# A minibinder against limonene-1,2-epoxide hydrolase

The target is limonene-1,2-epoxide hydrolase from Actinomycetota.

Target sequence: MNAESVVNQFFTAVERINIDEAVTYLADDVSYENMPVQPVRGKDEVRNLMSAFLAASTEVEWRVLRQHYVDNVVFNERLDRFKMNGGWLELPVAGVFEINEAGKISLWRDYFDMGTYMDQLTSLMQGE

Starting binder sequence: SLSEYEKEQIEEMKRIAKSLRKLLKEMVKNKNFNKEKLKIAIVAYFMLLQYVKSNDVDDEEFLDILEDIEKYLDIIKENQ

Predicted complex (target, then binder):
């Protein structure tokens, strides 16, 4: 199984909002790095964070626009889409993933604009 | 500079925090205790707390806004 396939399967589990399955692709010592905030380390800590940021979502689509890999490192450009309160939050993300020798994600690093994310969250609260 | 850039980012997050506080205040005022909006507000509040912690933000106005947001969230939760 190549590194790209592991990342693709992880995204599929996230898009199903199946956190139990999603975390099976993570190393026990995974580093999750959201690059405006402090890194989170460890599979259980990442599970908790994923539960928090998906809690308001009824549908998830992490649309991969471009993806490439070299050896065990995967790079992608995505539009991460979350359906909340009847509307969609759409967040451009650049991601870097490292896959360890056990075939698990040991680094999940996302780069995104915090202001864009937060503005869309508050906009989804507006209205009826 | 990075210092100026960091100041601009803090001001941007503070403006967003003010917008969230206003939205929550309106929800309380109008007795609009919608669960879906509450879920979004909790995610937004969590992200603002993580931002403040990660960047060692010590702006008193910003921290006061976050206290207000927490109080409004408590009111909304109690009235579901």
């Amino acid at each position: 199984m190549n590194a790209e396939s592991v990342v693709n399967q992880f995204f599929t589990a996230v898009e199903r909002i199946n956190i139990d399955e999603a975390v099976t692709y993570l190393a026990d010592d995974v580093s999750y790095e959201n690059m405006p905030v402090q890194p989170v380390r460890g599979k259980d800590e990442v599970r908790n964070l994923m539960s928090a940021f998906l809690a308001a979502s009824t549908e998830v689509e992490w649309r991969v626009l471009r993806q490439h890999y070299v050896d065990n490192v995967v790079f992608n450009e995505r539009l991460d889409r979350f359906k909340m309160n009847g509307g969609w939050l759409e967040l451009p993300v650049a991601g870097v993933f490292e896959i360890n020798e056990a075939g698990k994600i040991s680094l999940w690093r996302d780069y995104f604009d915090m202001g864009t994310y937060m503005d869309q969250l508050t906009s989804l609260m507006q209205g009826e | 500079s990075l210092s100026e850039y960091e100041k601009e980012q803090i001001e941007e997050m503070k403006r967003i925090a003010k917008s969230l506080r206003k939205l929550l205040k309106e929800m309380v005022k109008n007795k609009n205790f919608n669960k879906e909006k509450l879920k979004i507000a909790i995610v937004a509040y969590f992200m603002l707390l993580q931002y403040v912690k990660s960047n060692d933000v010590d702006d008193e106005e910003f921290l006061d806004i976050l206290e207000d947001i927490e109080k409004y969230l408590d009111i909304i939760k109690e009235n579901q």

All structures and binding outcomes here are computed predictions, not measurements.

## The methionine face and its edges

Round 1 makes M13F and M27E in binder helix 1 and A41I in helix 2. M13 rests on target M114, while A41 meets target M125 and M27 grazes it. Predicted binding is reduced. The variant has no reliable placement on the target, so contacts cannot explain the loss.

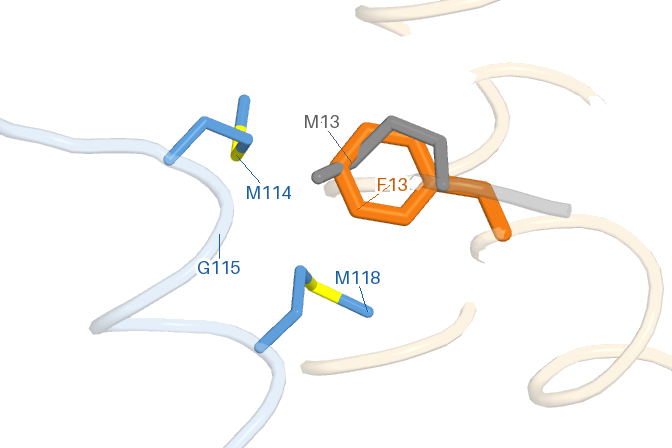
M13F beside target M114, G115 and M118, with old side chains gray, new ones orange and target residues blue. Throughout, dashed lines are the polar contacts of just the one model drawn; the text follows the consensus of the predictions, so the two can differ.

Round 2 combines E12L, N34D and K39V. Binder E12 lies near the like charges of target D113 and D119, loop residue N34 brushes target N85, and K39 touches target A56. The variant ranks lower. Its position is again uncertain, and any benefit from removing E12's charge cannot be separated out.

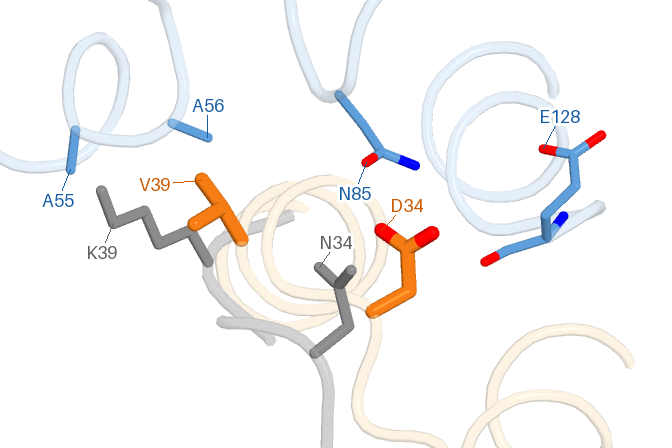
K39V and N34D, overlaid on the earlier pose, with target A55, A56 and N85.

Round 3 brings K37H and I40W to helix 2. K37 hydrogen-bonds to the backbone of target M125 and G127, and I40 nestles among target M84, L121, L124 and M125. The pair is predicted to diminish binding. No dependable pose emerges, though tryptophan may be too large for so enclosed a site. The starting binder remains the working design.

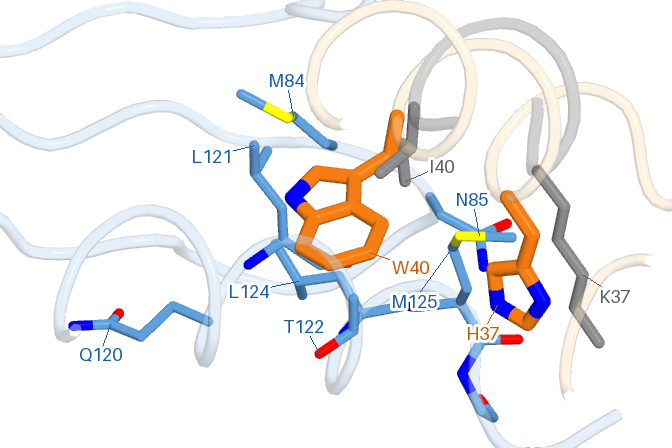
I40W and K37H, overlaid on the earlier pose, near target M84, L121, L124 and M125.

Round 4 tries E36N and K53T, both in helix 2. E36 touches target N85, and K53 has no lasting partner. Predicted binding is greatly improved, and this becomes the working design. N36 still meets target N85, and T53 makes no consistent contact. A neutral amide may suit that polar edge better, but the contacts do not account for the gain or divide it between the changes.

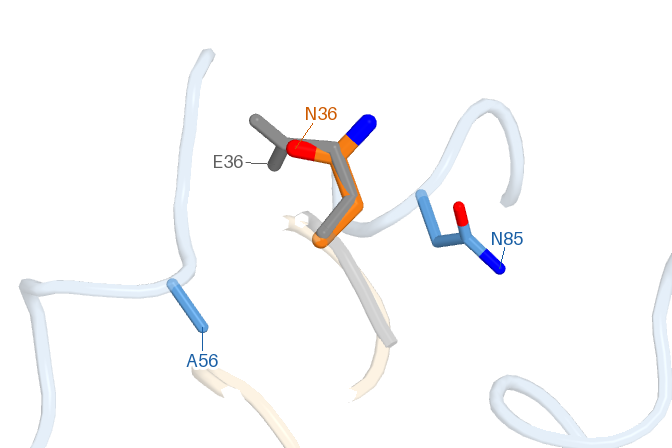
E36N with target A56 and N85.

Round 5 makes L20F, A41L and L48M. Binder L20 and A41 lie against target M125, and L48 against target M118. The variant ranks far lower. All keep their partners and F20 adds target T122, but binder M13, L23 and V43 lose contacts. The extra bulk may push the surfaces out of register.

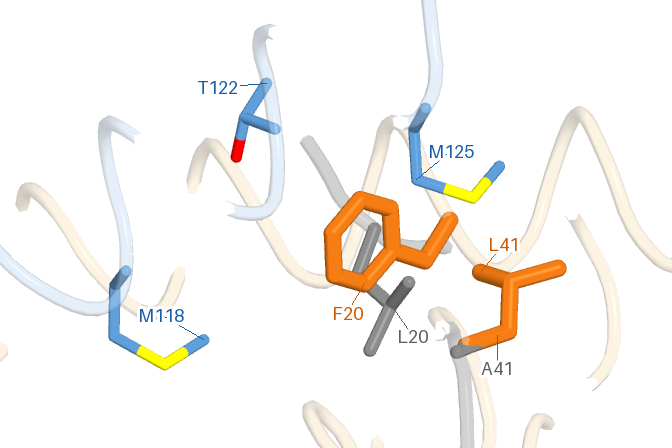
L20F and A41L with target M118, T122 and M125.

## Helix 2 and the target's Q38 loop

Round 6 introduces A44M, Q50R and S54G. A44 touches target L121 and Q50 target V37, while S54 meets target V37 and Q38, hydrogen-bonding to the latter's backbone. The set is predicted to boost binding and is carried forward. M44 spreads over target M118, L121, T122 and M125. R50 lies along target V37, V40 and L49 and hydrogen-bonds to target N34 and the Q38 backbone, while G54 only skims that loop. Both longer side chains plausibly fill vacant space.

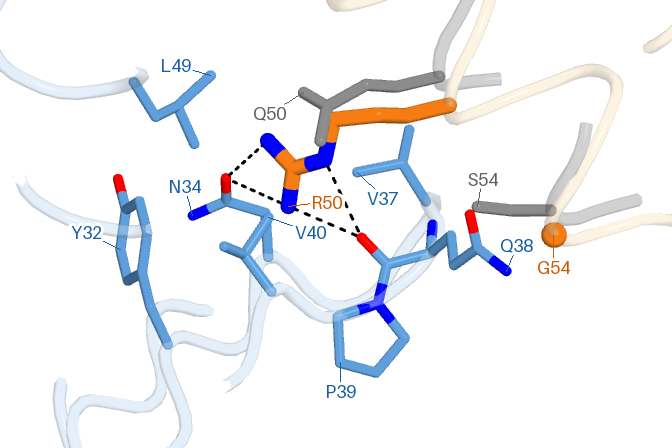
Q50R and S54G with target N34, V37, Q38, V40 and L49.

Round 7 pairs V43I with R50Y. V43 sits on target A52 and F53, and R50 links to target N34 and the Q38 loop. Predicted binding is sharply reduced. I43 trades target A52 for L121, and Y50 retains target V37 and V40 without the hydrogen bonds. A rigid ring probably cannot match arginine's flexible, polar reach.

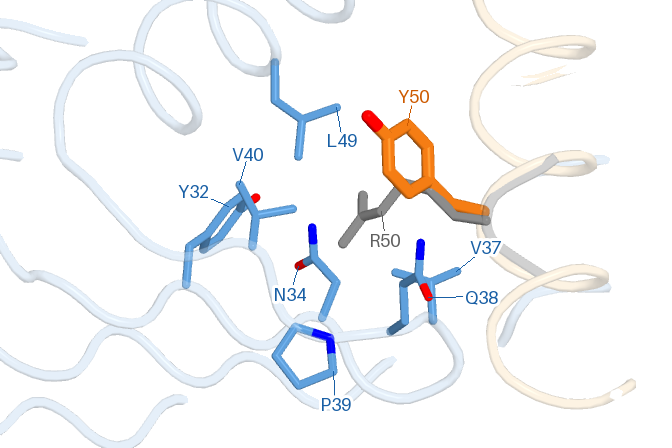
R50Y with target N34, V37, Q38 and V40.

## The hydrophobic centre

Round 8 makes M13A and L48G, where the old side chains cover target M114 and M118 respectively. This variant ranks much lower. A13 loses its partner, and G48 hardly reaches either methionine. The likely cost is lost hydrophobic burial, and glycine may also loosen helix 2.

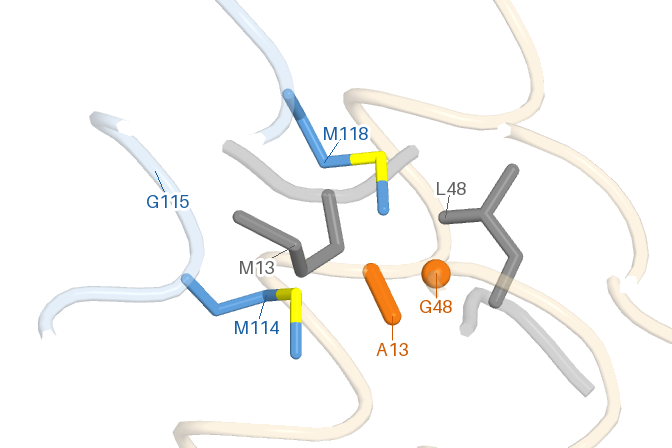
M13A and L48G with target M114, G115 and M118.

Round 9 combines I16T, K37F and M47Y. I16 touches target M118, K37 bonds to the backbone of target M125, and M47 sits among target V37, F112, M114, Y117 and M118. The changes are predicted to diminish binding greatly. Without a trustworthy pose the cause is unclear, although hydroxyl groups at 16 and 47 may suit this oily surface poorly.

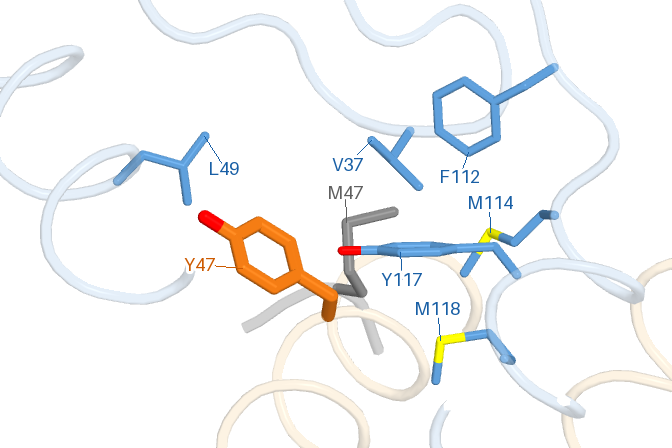
M47Y, overlaid on the earlier pose, among target V37, F112, M114, Y117 and M118.

Round 10 applies V43I, M44A and R50S. V43 meets target A52 and F53, M44 spans target M118 to M125, and R50 reaches target N34 and L49. Predicted binding falls steeply. I43 adds target L121, but A44 makes only glancing contact. S50 keeps target V37 and the Q38 backbone bonds while losing target N34, V40 and L49, which suggests that those backbone bonds are not enough.

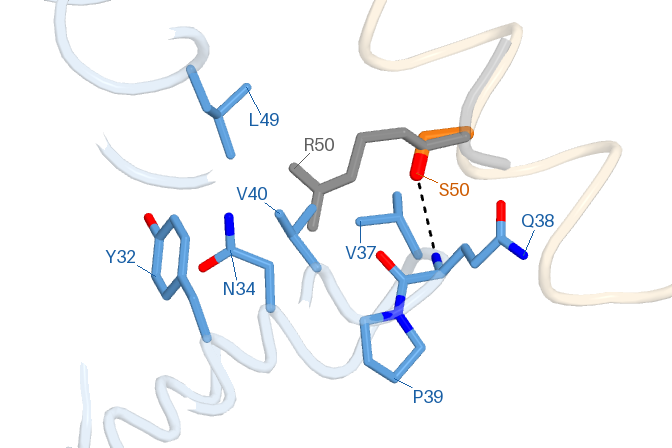
R50S with target N34, V37, Q38, V40 and L49.

## Polar margins and neighbouring pockets

Round 11 tests E12H, S19K and N32D. E12 faces the negative charge of target D119, S19 brushes target T122, and loop residue N32 has no regular partner. Predicted binding is essentially unchanged, and the working design stays. H12 touches target G115 and hydrogen-bonds to D119, while K19 and D32 engage little or nothing. Either the new bond is worth little or the other changes offset it.

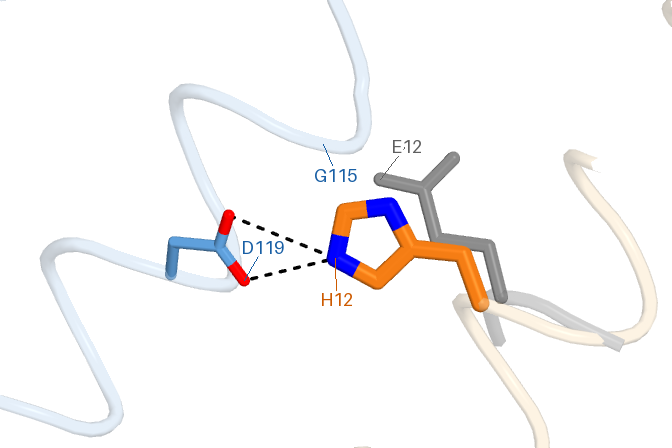
E12H with target G115 and D119.

Round 12 joins L24K to R50Y. L24 grazes target M125, and R50 bonds to target N34 and Q38. The result ranks lower. K24 makes no stable contact. Y50 keeps a backbone bond to target Q38 and touches V37, V40 and L49, but again misses target N34, pointing to a role for that polar link.

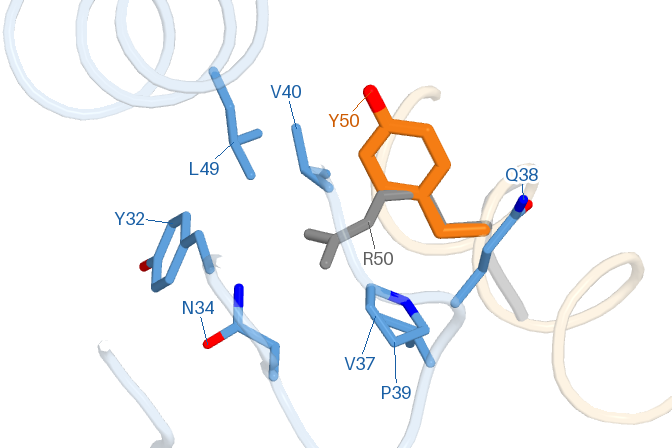
R50Y with target N34, V37, Q38, V40 and L49.

Round 13 makes Q9E, M44A and Y51F. Q9 has no fixed partner, M44 covers target M118, L121, T122 and M125, and Y51 touches target V37 and M114. Predicted binding is much reduced. E9 stays unengaged and F51 adds target P36, but A44 holds only target L121. As in round 10, the gap left by methionine is a likely contributor.

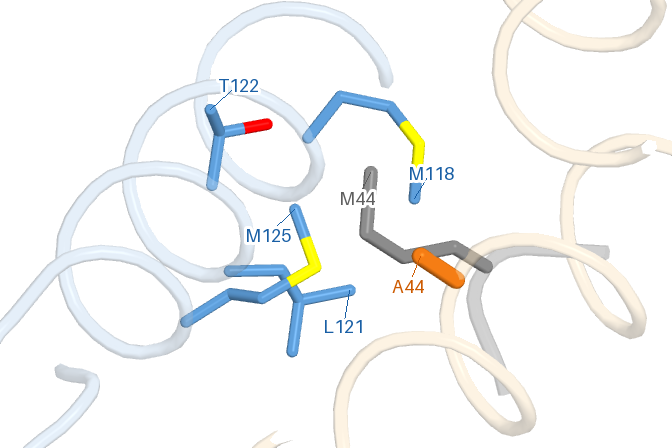
M44A with target M118, L121, T122 and M125.

## Helix 1 across target M114 and M118

Round 14 tries M13W and N34H. M13 lies on target M114, and binder N34 lightly contacts target N85. The pair ranks far lower. H34 remains peripheral. W13 reaches target M114 and M118, but binder I16 and L20 lose their hold on target M118 and M125, as if the ring props helix 1 away.

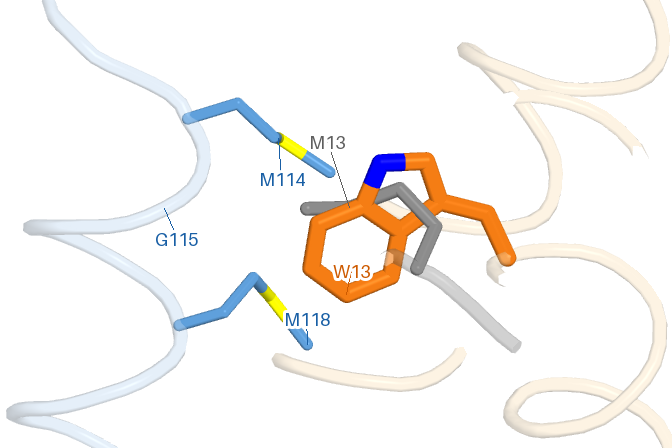
M13W with target M114, G115 and M118.

Round 15 makes E12D and M13F, at residues near target D119 and on target M114 respectively. They are predicted to diminish binding markedly. D12 has no consistent partner, F13 keeps target M114, and binder L23 loses target Q126. These small shifts explain little, but with both alanine and aromatics appearing in lower-ranked variants, position 13 may need methionine's size and flexibility.

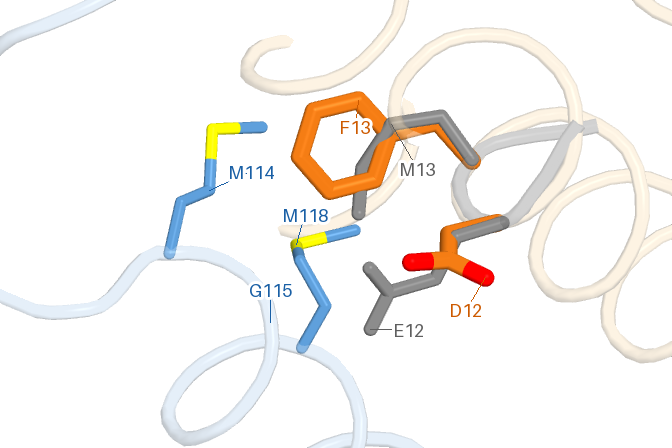
M13F and E12D with target M114, G115 and M118.

## The rim around target M125

Round 16 couples E12H with L23M. E12 is close to target D119, and L23 touches target M125 and Q126. Predicted binding is improved, giving a new working design. H12 again meets target G115 and bonds to D119, and M23 keeps leucine's partners. Relief of charge repulsion and a more pliable fit may both help, though neither change is tested alone.

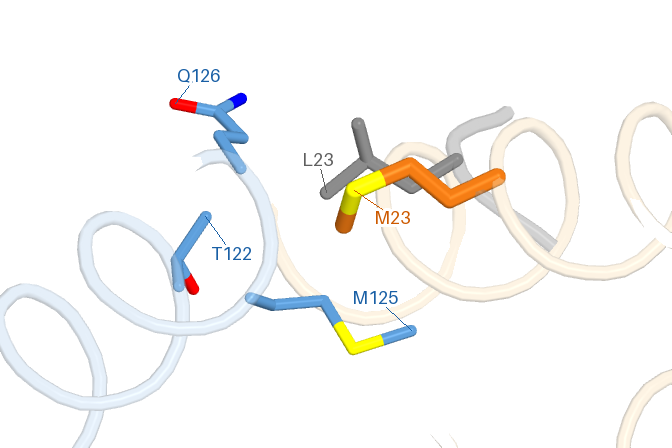
L23M with target T122, M125 and Q126.

Round 17 makes K37R and L48M, where the old residues touch target M125 and M118 respectively. The variant ranks much lower. R37 gains a hydrogen bond to the backbone of target M125, M48 keeps target M118, and binder F46 loses target L49. The contacts leave so large a drop unexplained, though L48M also features in the loss of round 5.

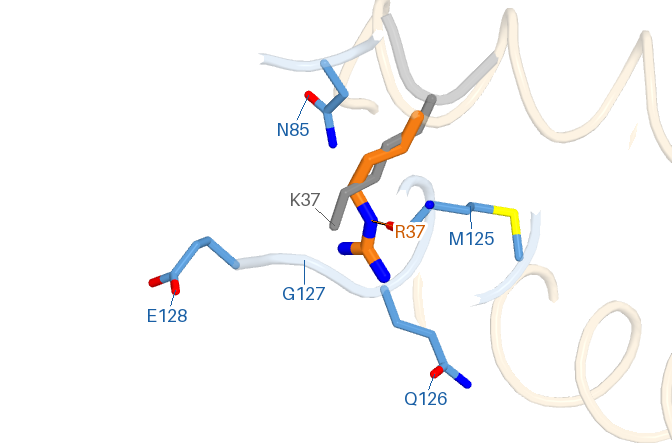
K37R with target N85, M125, Q126 and G127.

## What the target asks of a binder

The best design is that of round 16, carrying E12H, L23M, E36N, A44M, Q50R, K53T and S54G. It ranks far higher than the start, with a confidently predicted interface.

Final sequence: SLSEYEKEQIEHMKRIAKSLRKMLKEMVKNKNFNKNKLKIAIVMYFMLLRYVTGNDVDDEEFLDILEDIEKYLDIIKENQ

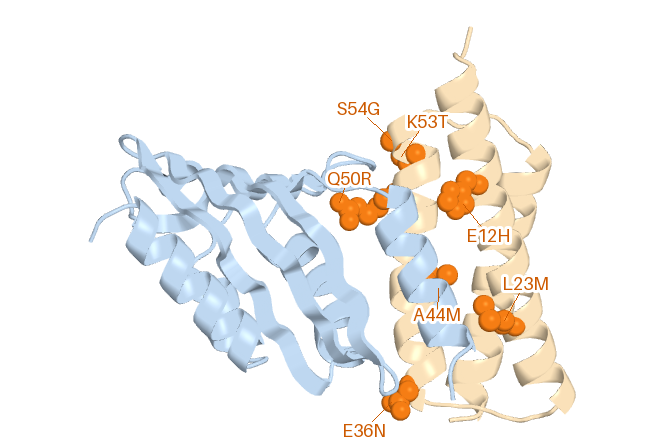
The final complex, with the target pale blue, the binder pale orange and changed side chains as orange spheres.

The predictions favor aliphatic side chains across target M114, M118, L121 and M125: methionine at binder positions 13, 23, 44 and 47, isoleucine at 16 and 40, and leucine at 48. At 50 they favor arginine, which lies along the target's loop and hydrogen-bonds to target N34. At the margins they lean toward replacing acids, with H12 beside target D119 and N36 beside target N85, the latter arriving together with T53.

They disfavor aromatics at 13, 20, 40, 47 and 50, small residues at 13, 44, 48 and 50, larger ones at 41 and 43, methionine at 48, and the replacements tried for K37. Since every change came in combination, these preferences remain inferences.